Client: I have a nanobody design against a DUF7689 domain-containing protein from Planctomycetota.

The target is: MEADENFPRLTPENHRVTSPAMIDYNCIAWAAGDTERWWEPGVFWPIVSPPDEYGIGILETAFKSLGFEACNGEESDPGFEKIAIYGNNLFYTHAARQLPTGKWTSKLGKLEDIEHDTPDVVAGGIYGDSKTRVT

The starting design is: QLQLQESGPGLVKPSETLSLTCTVSGGSVTIRGVISGWIRQPPGKGLEWIGHINYRGRTKYEPSLENRVTISVDTSKNQFSLKLSSVTAADTAVYYCARFSFGEPYIHRGQGTLVTVSS

Co-folded model of the target and the binder:
């Protein structure tokens, strides 16, 4: 896939497609290792959340409820999984999960699952910037 | 197919109110799990969300703009709008209306419209 306005930093060299397009789960579920549900506040969410709250903190709190903690950096830590949380100044947009290889995996909405070199690869367009790490 | 189209004046004088409308076709302007809102890109800078409104009418605005921004919905016309008061040259930007669905994270946005604040 080549860069476009939705994914301006995505190049053929910095990612590969790993799974076909599917609608059974979204990017948040994928990052959490769940391929059977859509994760969305008010639909399925691991904690009770306030209505109409979509800030990055809501997503960060959800991952913390699953046993993650705040962290810095993108380097692989043996025995730990890292999550990059994306968003803008007002709401979360995406989450990517770090693989044991140190590369990252993302579900691109209704599109394919991909493996990509860094969290930044899917940033800068529709997902905004990577804001927070948890592990 | 969902489409969003901006309309409004491309030139606004300082201290006046910038007013834009987004017409939504191919879907309802109000749907659970969806927010509608406005993004802008000043010359040579990145995109920034101005604010959004959800199906219940709850708004969230960028804190630095909060006291100058109003976003509203007209369901009878399937439109939502932006009013930004007391504009200055710093408000010159390309403005996009946009819609984001948390159930399938994807942003639909219009083509954008340049608004210039100038005497």
């Amino acid at each position: 896939m080549e860069a476009d306005e939705n994914f301006p930093r995505l190049t053929p060299e910095n990612h590969r497609v790993t799974s076909p397009a599917m609608i059974d789960y979204n990017c948040i579920a994928w990052a959490a290792g769940d391929t059977e549900r859509w994760w969305e506040p008010g639909v399925f969410w691991p904690i009770v959340s306030p209505p109409d709250e979509y800030g990055i903190g809501i997503l960060e709190t959800a991952f913390k409820s699953l046993g993650f903690e705040a962290c810095n950096g993108e380097e692989s830590d043996p025995g730990f999984e890292k999550i990059a949380i994306y968003g803008n100044n007002l709401f979360y947009t995406h989450a990517a999960r770090q693989l044991p290889t140190g590369k990252w995996t993302s579900k691109l909405g209704k599109l394919e699952d991909i493996e990509h070199d860094t969290p930044d690869v899917v940033a800068g367009g529709i997902y905004g910037d990577s804001k927070t790490r948890v592990t | 197919q969902l489409q969003l189209q901006e309309s409004g004046p491309g030139l606004v004088k300082p201290s006046e109110t910038l007013s834009l409308t987004c017409t939504v076709s191919g879907g309802s302007v109000t749907i659970r799990g969806v927010i509608s809102g406005w993004i802008r890109q000043p010359p040579g800078k990145g995109l920034e969300w101005i604010g959004h409104i959800n199906y219940r009418g709850r708004t969230k605005y960028e804190p630095s703009l909060e006291n100058r921004v109003t976003i509203s919905v007209d369901t009878s016309k399937n439109q939502f709008s932006l009013k930004l008061s007391s504009v200055t040259a710093a408000d010159t930007a390309v403005y996009y209306c946009a819609r984001f669905s948390f159930g399938e994270p994807y942003i639909h946005r219009g083509q954008g419209t340049l608004v210039t604040v100038s005497s």

How does it sit?

Consultant: Every structure and outcome I describe is a computed prediction, not a measurement. Numbering runs sequentially along each chain.

The binder's Ile35, Trp49, His52, Phe100 and Phe102 gather around target Phe91. In CDR2, Asn54, Arg56, Arg58 and Lys60 face the target's acidic Asp52 and Glu53. CDR3 also reaches target Trp38 and Lys110 through Glu104, and target Ile126 through Ile107.

Client: Can I order arginine 58 to phenylalanine with phenylalanine 102 to serine without worrying about losing binding?

Consultant: No, predicted binding drops. Binder Arg58 forms a salt bridge with target Glu53, while Phe102 rests against target Glu40, Tyr54, Phe91 and Tyr92. The candidate cannot be placed reliably, so its contacts are unknown. Losing either the charge or the ring could be responsible. The starting sequence remains the working design.

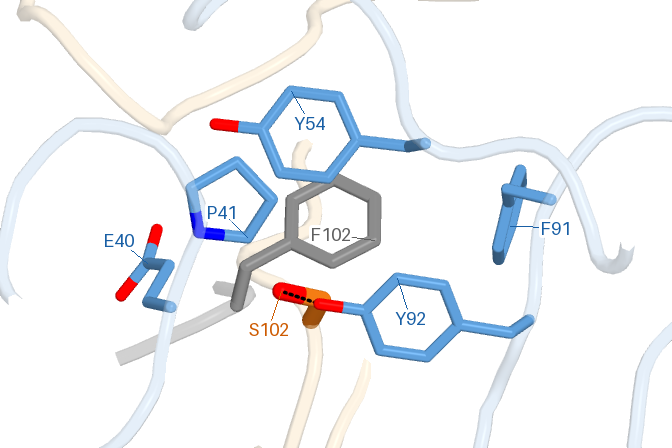
Phenylalanine 102 to serine is shown near target Glu40, Tyr54, Phe91 and Tyr92, with the old side chain gray, the new one orange and target residues blue. Here and below, any dashes link polar atoms that lie close in one sampled model; the discussion ignores those that don't recur across predictions.

Client: Any binding penalty from glycine 103 to tyrosine?

Consultant: Yes, a predicted penalty, so glycine stays. This CDR3 residue only grazes target Asn26, Trp38 and Glu40. With tyrosine, the binding arrangement is uncertain. There may be no room for a ring, or the loop may need glycine's backbone freedom.

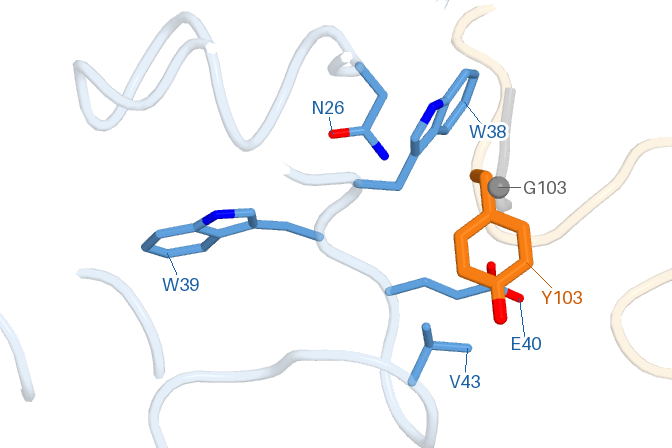
Glycine 103 to tyrosine is overlaid on the earlier design's pose, near target Asn26, Trp38 and Glu40.

Client: Does phenylalanine 100 to tryptophan leave binding unchanged?

Consultant: No, predicted binding goes up. The larger CDR3 ring keeps its contacts with target Phe91 and Thr93 and extends to target Ile126 and Tyr127, plausibly burying more hydrophobic surface. Binder Gly103 also gains a backbone hydrogen bond to target Asn26, though Glu104 comes away from target Trp38. Trp100 joins the working design.

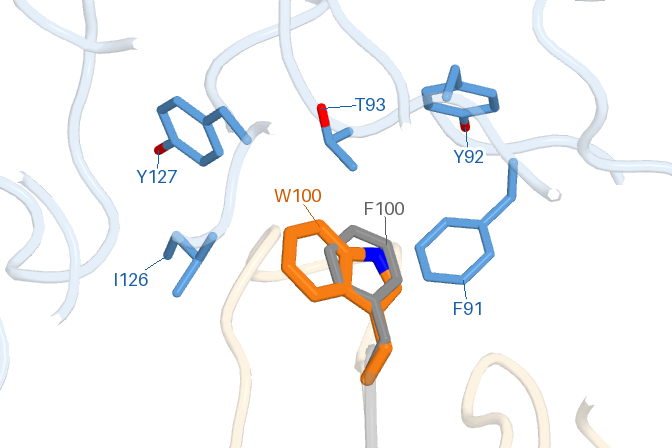
Phenylalanine 100 to tryptophan is shown with target Phe91, Thr93, Ile126 and Tyr127.

Client: Tell me whether asparagine 54 to threonine affects how the binder binds the target.

Consultant: It seems to: modelled binding improves. Both residues hydrogen-bond from CDR2 to target Asp52, but threonine also nestles against that residue and target Tyr54. Its compact, branched shape may seat the loop better: binder Tyr55 and Arg56 gain packing on the same patch. Some contacts go, including those from binder Trp49 to target Asn88 and Asn89. Thr54 is carried forward.

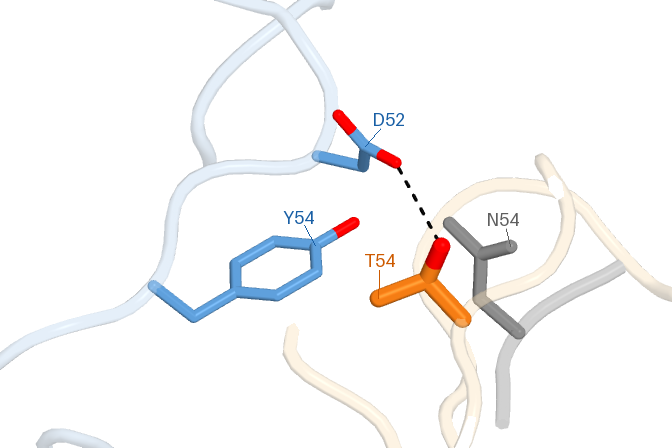
Asparagine 54 to threonine is shown beside target Asp52 and Tyr54.

Client: Can I order threonine 54 to histidine with arginine 56 to histidine without risking binding?

Consultant: No, binding is expected to drop sharply. The swaps remove the hydroxyl that bonds to target Asp52 and the long side chain lying along target Pro51 and Asp52. No dependable pose emerges. The rings may fit this patch poorly, but neither can be blamed separately. Thr54 and Arg56 stay.

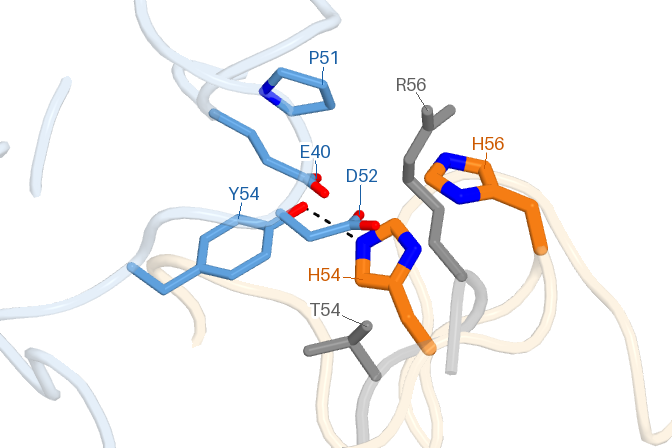
Threonine 54 to histidine and arginine 56 to histidine appear with target Pro51, Asp52 and Tyr54.

Client: Any binding penalty from phenylalanine 102 to glycine?

Consultant: Yes, a large predicted penalty. The binder's ring sits among target Tyr54, Phe91 and Tyr92, whereas glycine merely brushes target Glu40. Binder Trp100 also loses target Tyr127, and a new contact from Tyr106 to target Leu111 evidently cannot compensate. This single swap suggests that filling the aromatic cluster matters greatly, so Phe102 remains.

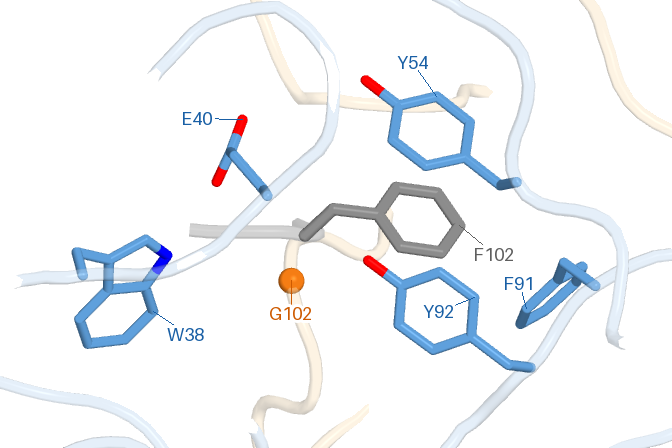
Phenylalanine 102 to glycine is shown among target Glu40, Tyr54, Phe91 and Tyr92.

Client: Does arginine 58 to lysine leave binding unchanged?

Consultant: Yes, predicted binding is about the same. Arginine forms salt bridges with target Asp52 and Glu53. Lysine keeps the bridge to the glutamate and still lies against the aspartate, so either positive side chain seems adequate. The working design keeps Arg58.

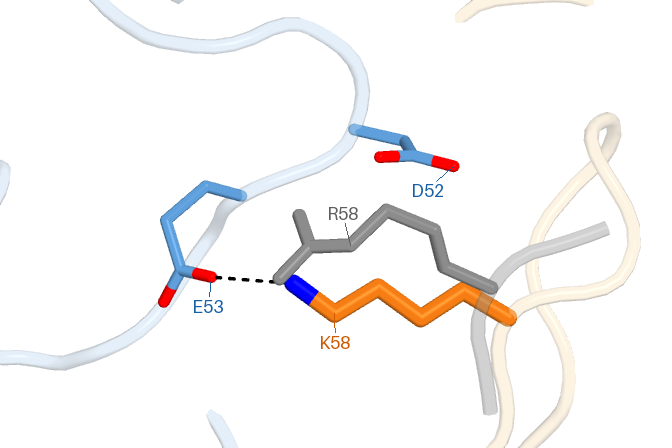
Arginine 58 to lysine is shown with target Asp52 and Glu53.

Client: Tell me whether proline 105 to methionine with tyrosine 106 to glutamate affects binding.

Consultant: It seems to: computed binding improves. In CDR3, proline touches target Cys27, while methionine stretches across target Asn26, Cys27, Ile28, Tyr92 and Thr93. Tyrosine hardly reaches target Asn6, but glutamate meets target Gly109 and Lys110, hydrogen-bonding to the lysine's backbone. Binder Phe102 also gains a backbone hydrogen bond to target Asn26. Fuller packing and an acid near a lysine could each help, and both swaps go forward together.

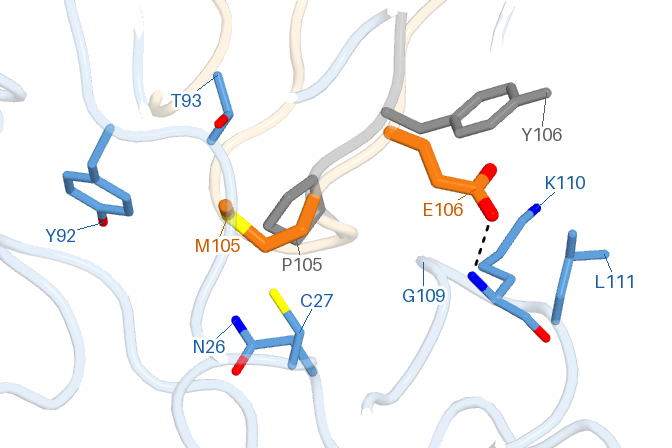
Proline 105 to methionine and tyrosine 106 to glutamate appear with target Asn26, Cys27, Tyr92, Thr93, Gly109 and Lys110.

Client: Can I order isoleucine 35 to valine with tryptophan 100 to phenylalanine without losing binding?

Consultant: Yes, binding is predicted to hold about steady. In CDR1, valine preserves isoleucine's contacts with target Tyr54 and Phe91. Phenylalanine gives up target Ile126 and Tyr127, while binder Trp49 and His52 pick up target Leu90, and Trp49 bonds to target Asn89. Those gains may offset the smaller ring, which would reconcile this with tryptophan's earlier advantage. Ile35 and Trp100 stay.

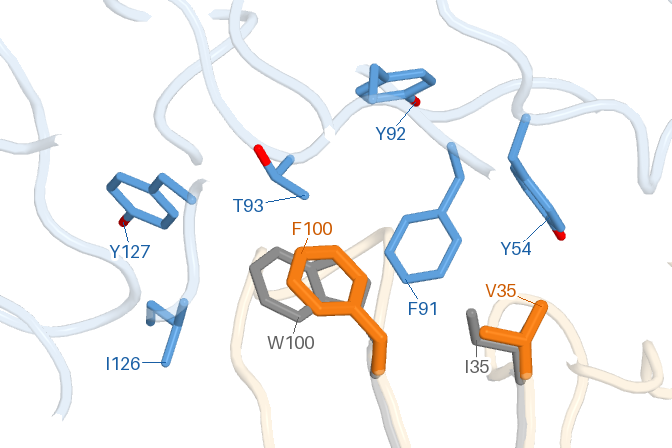
Isoleucine 35 to valine and tryptophan 100 to phenylalanine appear with target Tyr54, Phe91, Thr93, Ile126 and Tyr127.

Client: Any binding penalty from glutamate 104 to aspartate with glutamate 106 to phenylalanine?

Consultant: Yes, a penalty is predicted. Aspartate retains the contacts with target Trp38 and Lys110 and adds a salt bridge to that lysine. Phenylalanine leaves target Gly109 and Lys110 for target Phe7 and Ile126, forfeiting glutamate's hydrogen bond. Binder Phe102 also loses its bond to target Asn26. The lost bonds may outweigh the gains, though the swaps cannot be judged separately. Neither is kept.

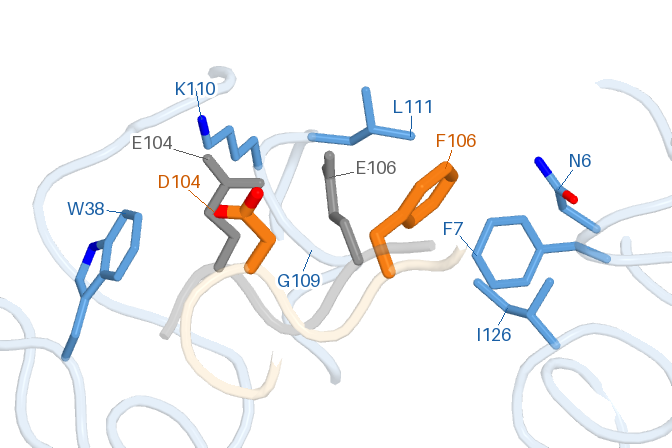
Glutamate 104 to aspartate and glutamate 106 to phenylalanine appear with target Phe7, Trp38, Gly109, Lys110 and Ile126.

Client: Does histidine 52 to leucine leave binding unchanged?

Consultant: No, modelled binding goes down. This CDR2 histidine only skims target Leu90 and Phe91 in the working design, and leucine presses against both. However, binder Phe102 and Gly103 lose their backbone hydrogen bonds to target Asn26. Closer packing here may shift the binder at CDR3's expense, so His52 stays.

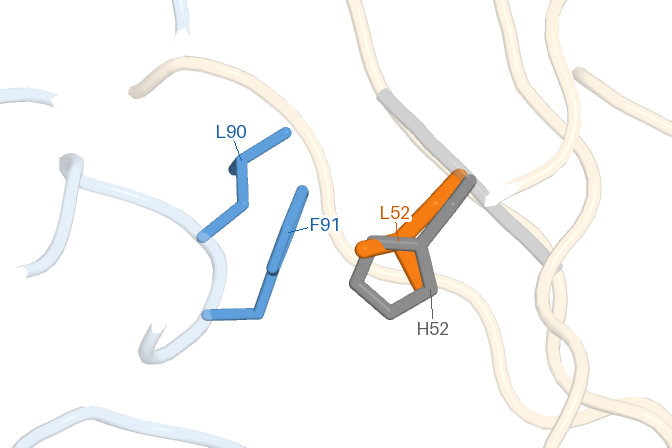
Histidine 52 to leucine is shown beside target Leu90 and Phe91.

Client: Tell me whether histidine 52 to valine affects binding.

Consultant: It seems to: predicted binding weakens. Valine also sits more closely on target Leu90 and Phe91, and binder Trp49 gains contacts. Yet the same bonds to target Asn26 disappear, and binder Met105 loses target Tyr92. Both aliphatic replacements appear to trade CDR3's fit for local packing. The working design keeps histidine.

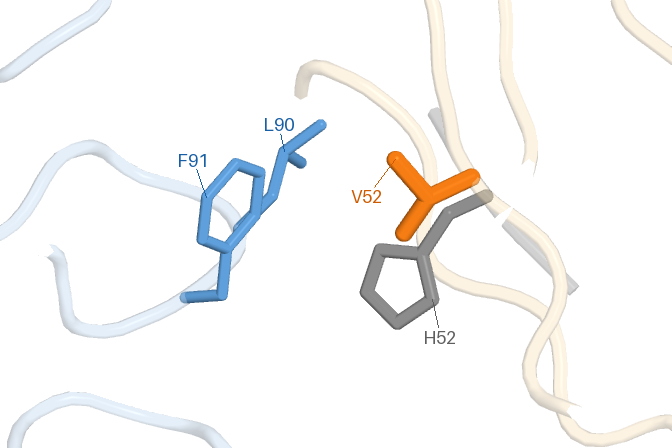
Histidine 52 to valine is shown beside target Leu90 and Phe91.

Client: Can I order glutamate 104 to leucine with isoleucine 107 to leucine without worrying about binding?

Consultant: Yes, binding is expected to improve. Binder Leu104 keeps glutamate's contacts with target Trp38 and Lys110 and adds target Ile23. Leu107 touches target Ile126, as isoleucine does. Binder Glu106 loses its contact with target Gly109 and its bond to the target backbone. A hydrophobic residue at 104 plausibly suits the nearby ring and carbon chains, but no candidate isolates that swap. Both leucines are adopted.

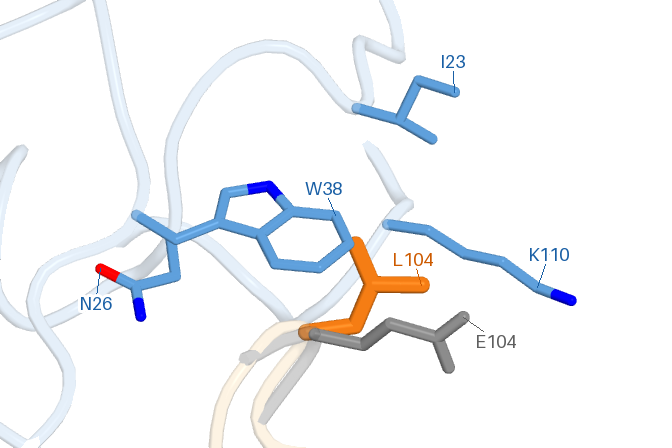
Glutamate 104 to leucine is shown with target Ile23, Asn26, Trp38 and Lys110.

Client: Any binding penalty from threonine 54 to serine?

Consultant: None predicted, and no real bonus either. Both residues touch and hydrogen-bond to target Asp52, suggesting that a small hydroxyl-bearing side chain suffices without threonine's methyl group. Thr54 stays.

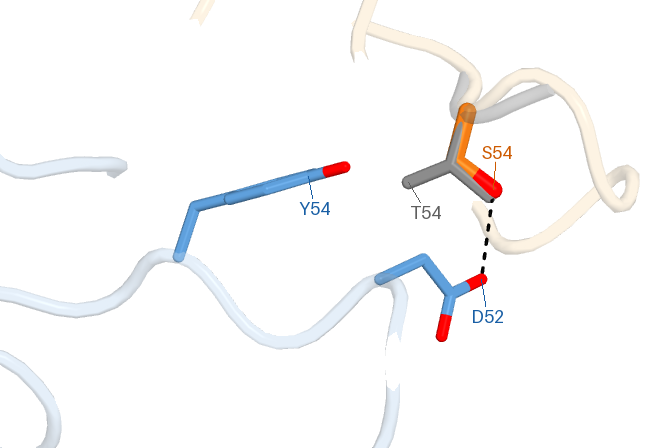
Threonine 54 to serine is shown near target Asp52 and Tyr54.

Client: Does glycine 33 to leucine with tyrosine 55 to arginine leave binding unchanged?

Consultant: No, computed binding goes down. In CDR1, leucine settles against target Glu40 and Tyr54, which glycine scarcely reaches. In CDR2, tyrosine bonds to the backbone of target Pro51 and leans on target Asp52, whereas arginine finds no lasting partner. A salt bridge to that aspartate also passes from binder Arg58 to Arg56. Losing tyrosine's contacts may be the cost, though leucine could contribute. Neither swap is kept.

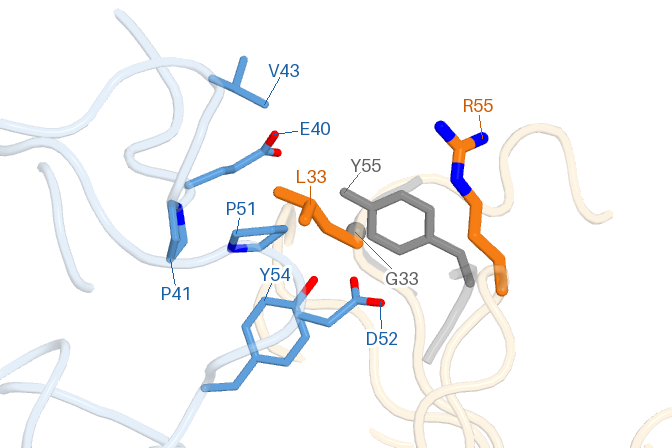
Glycine 33 to leucine and tyrosine 55 to arginine appear with target Glu40, Pro51, Asp52 and Tyr54.

Client: Which design comes out best overall?

Consultant: The one carrying Thr54, Trp100, Leu104, Met105, Glu106 and Leu107. It is predicted to bind far better than the start, with a confidently modelled interface.

Its sequence is: QLQLQESGPGLVKPSETLSLTCTVSGGSVTIRGVISGWIRQPPGKGLEWIGHITYRGRTKYEPSLENRVTISVDTSKNQFSLKLSSVTAADTAVYYCARWSFGLMELHRGQGTLVTVSS

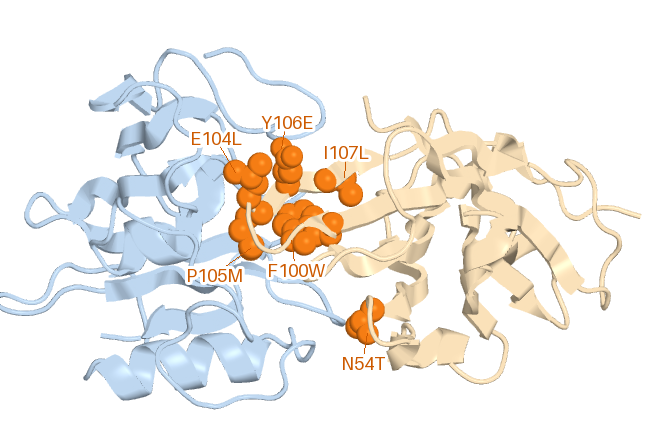
The final complex shows the target in pale blue and the binder in pale orange, with side chains that differ from the start as orange spheres.

Client: What does this target want from a binder?

Consultant: The predictions favor an aromatic core, with Phe102 among target Tyr54, Phe91 and Tyr92, and Trp100 spanning from target Phe91 to Tyr127. Around it they favor hydrophobic side chains at binder positions 104, 105 and 107, plus Glu106, which ends up salt-bridged to target Lys110, though that evidence comes from paired swaps. Facing the target's acidic Asp52 and Glu53, they favor a small hydroxyl residue at 54, tyrosine at 55, and retained positive charges, with arginine or lysine serving at 58.

They argue against removing the ring at 102, putting a bulky ring at 103, or pairing histidines at 54 and 56. They also disfavor leucine or valine at 52, where extra packing comes with the loss of CDR3's backbone hydrogen bonds to target Asn26.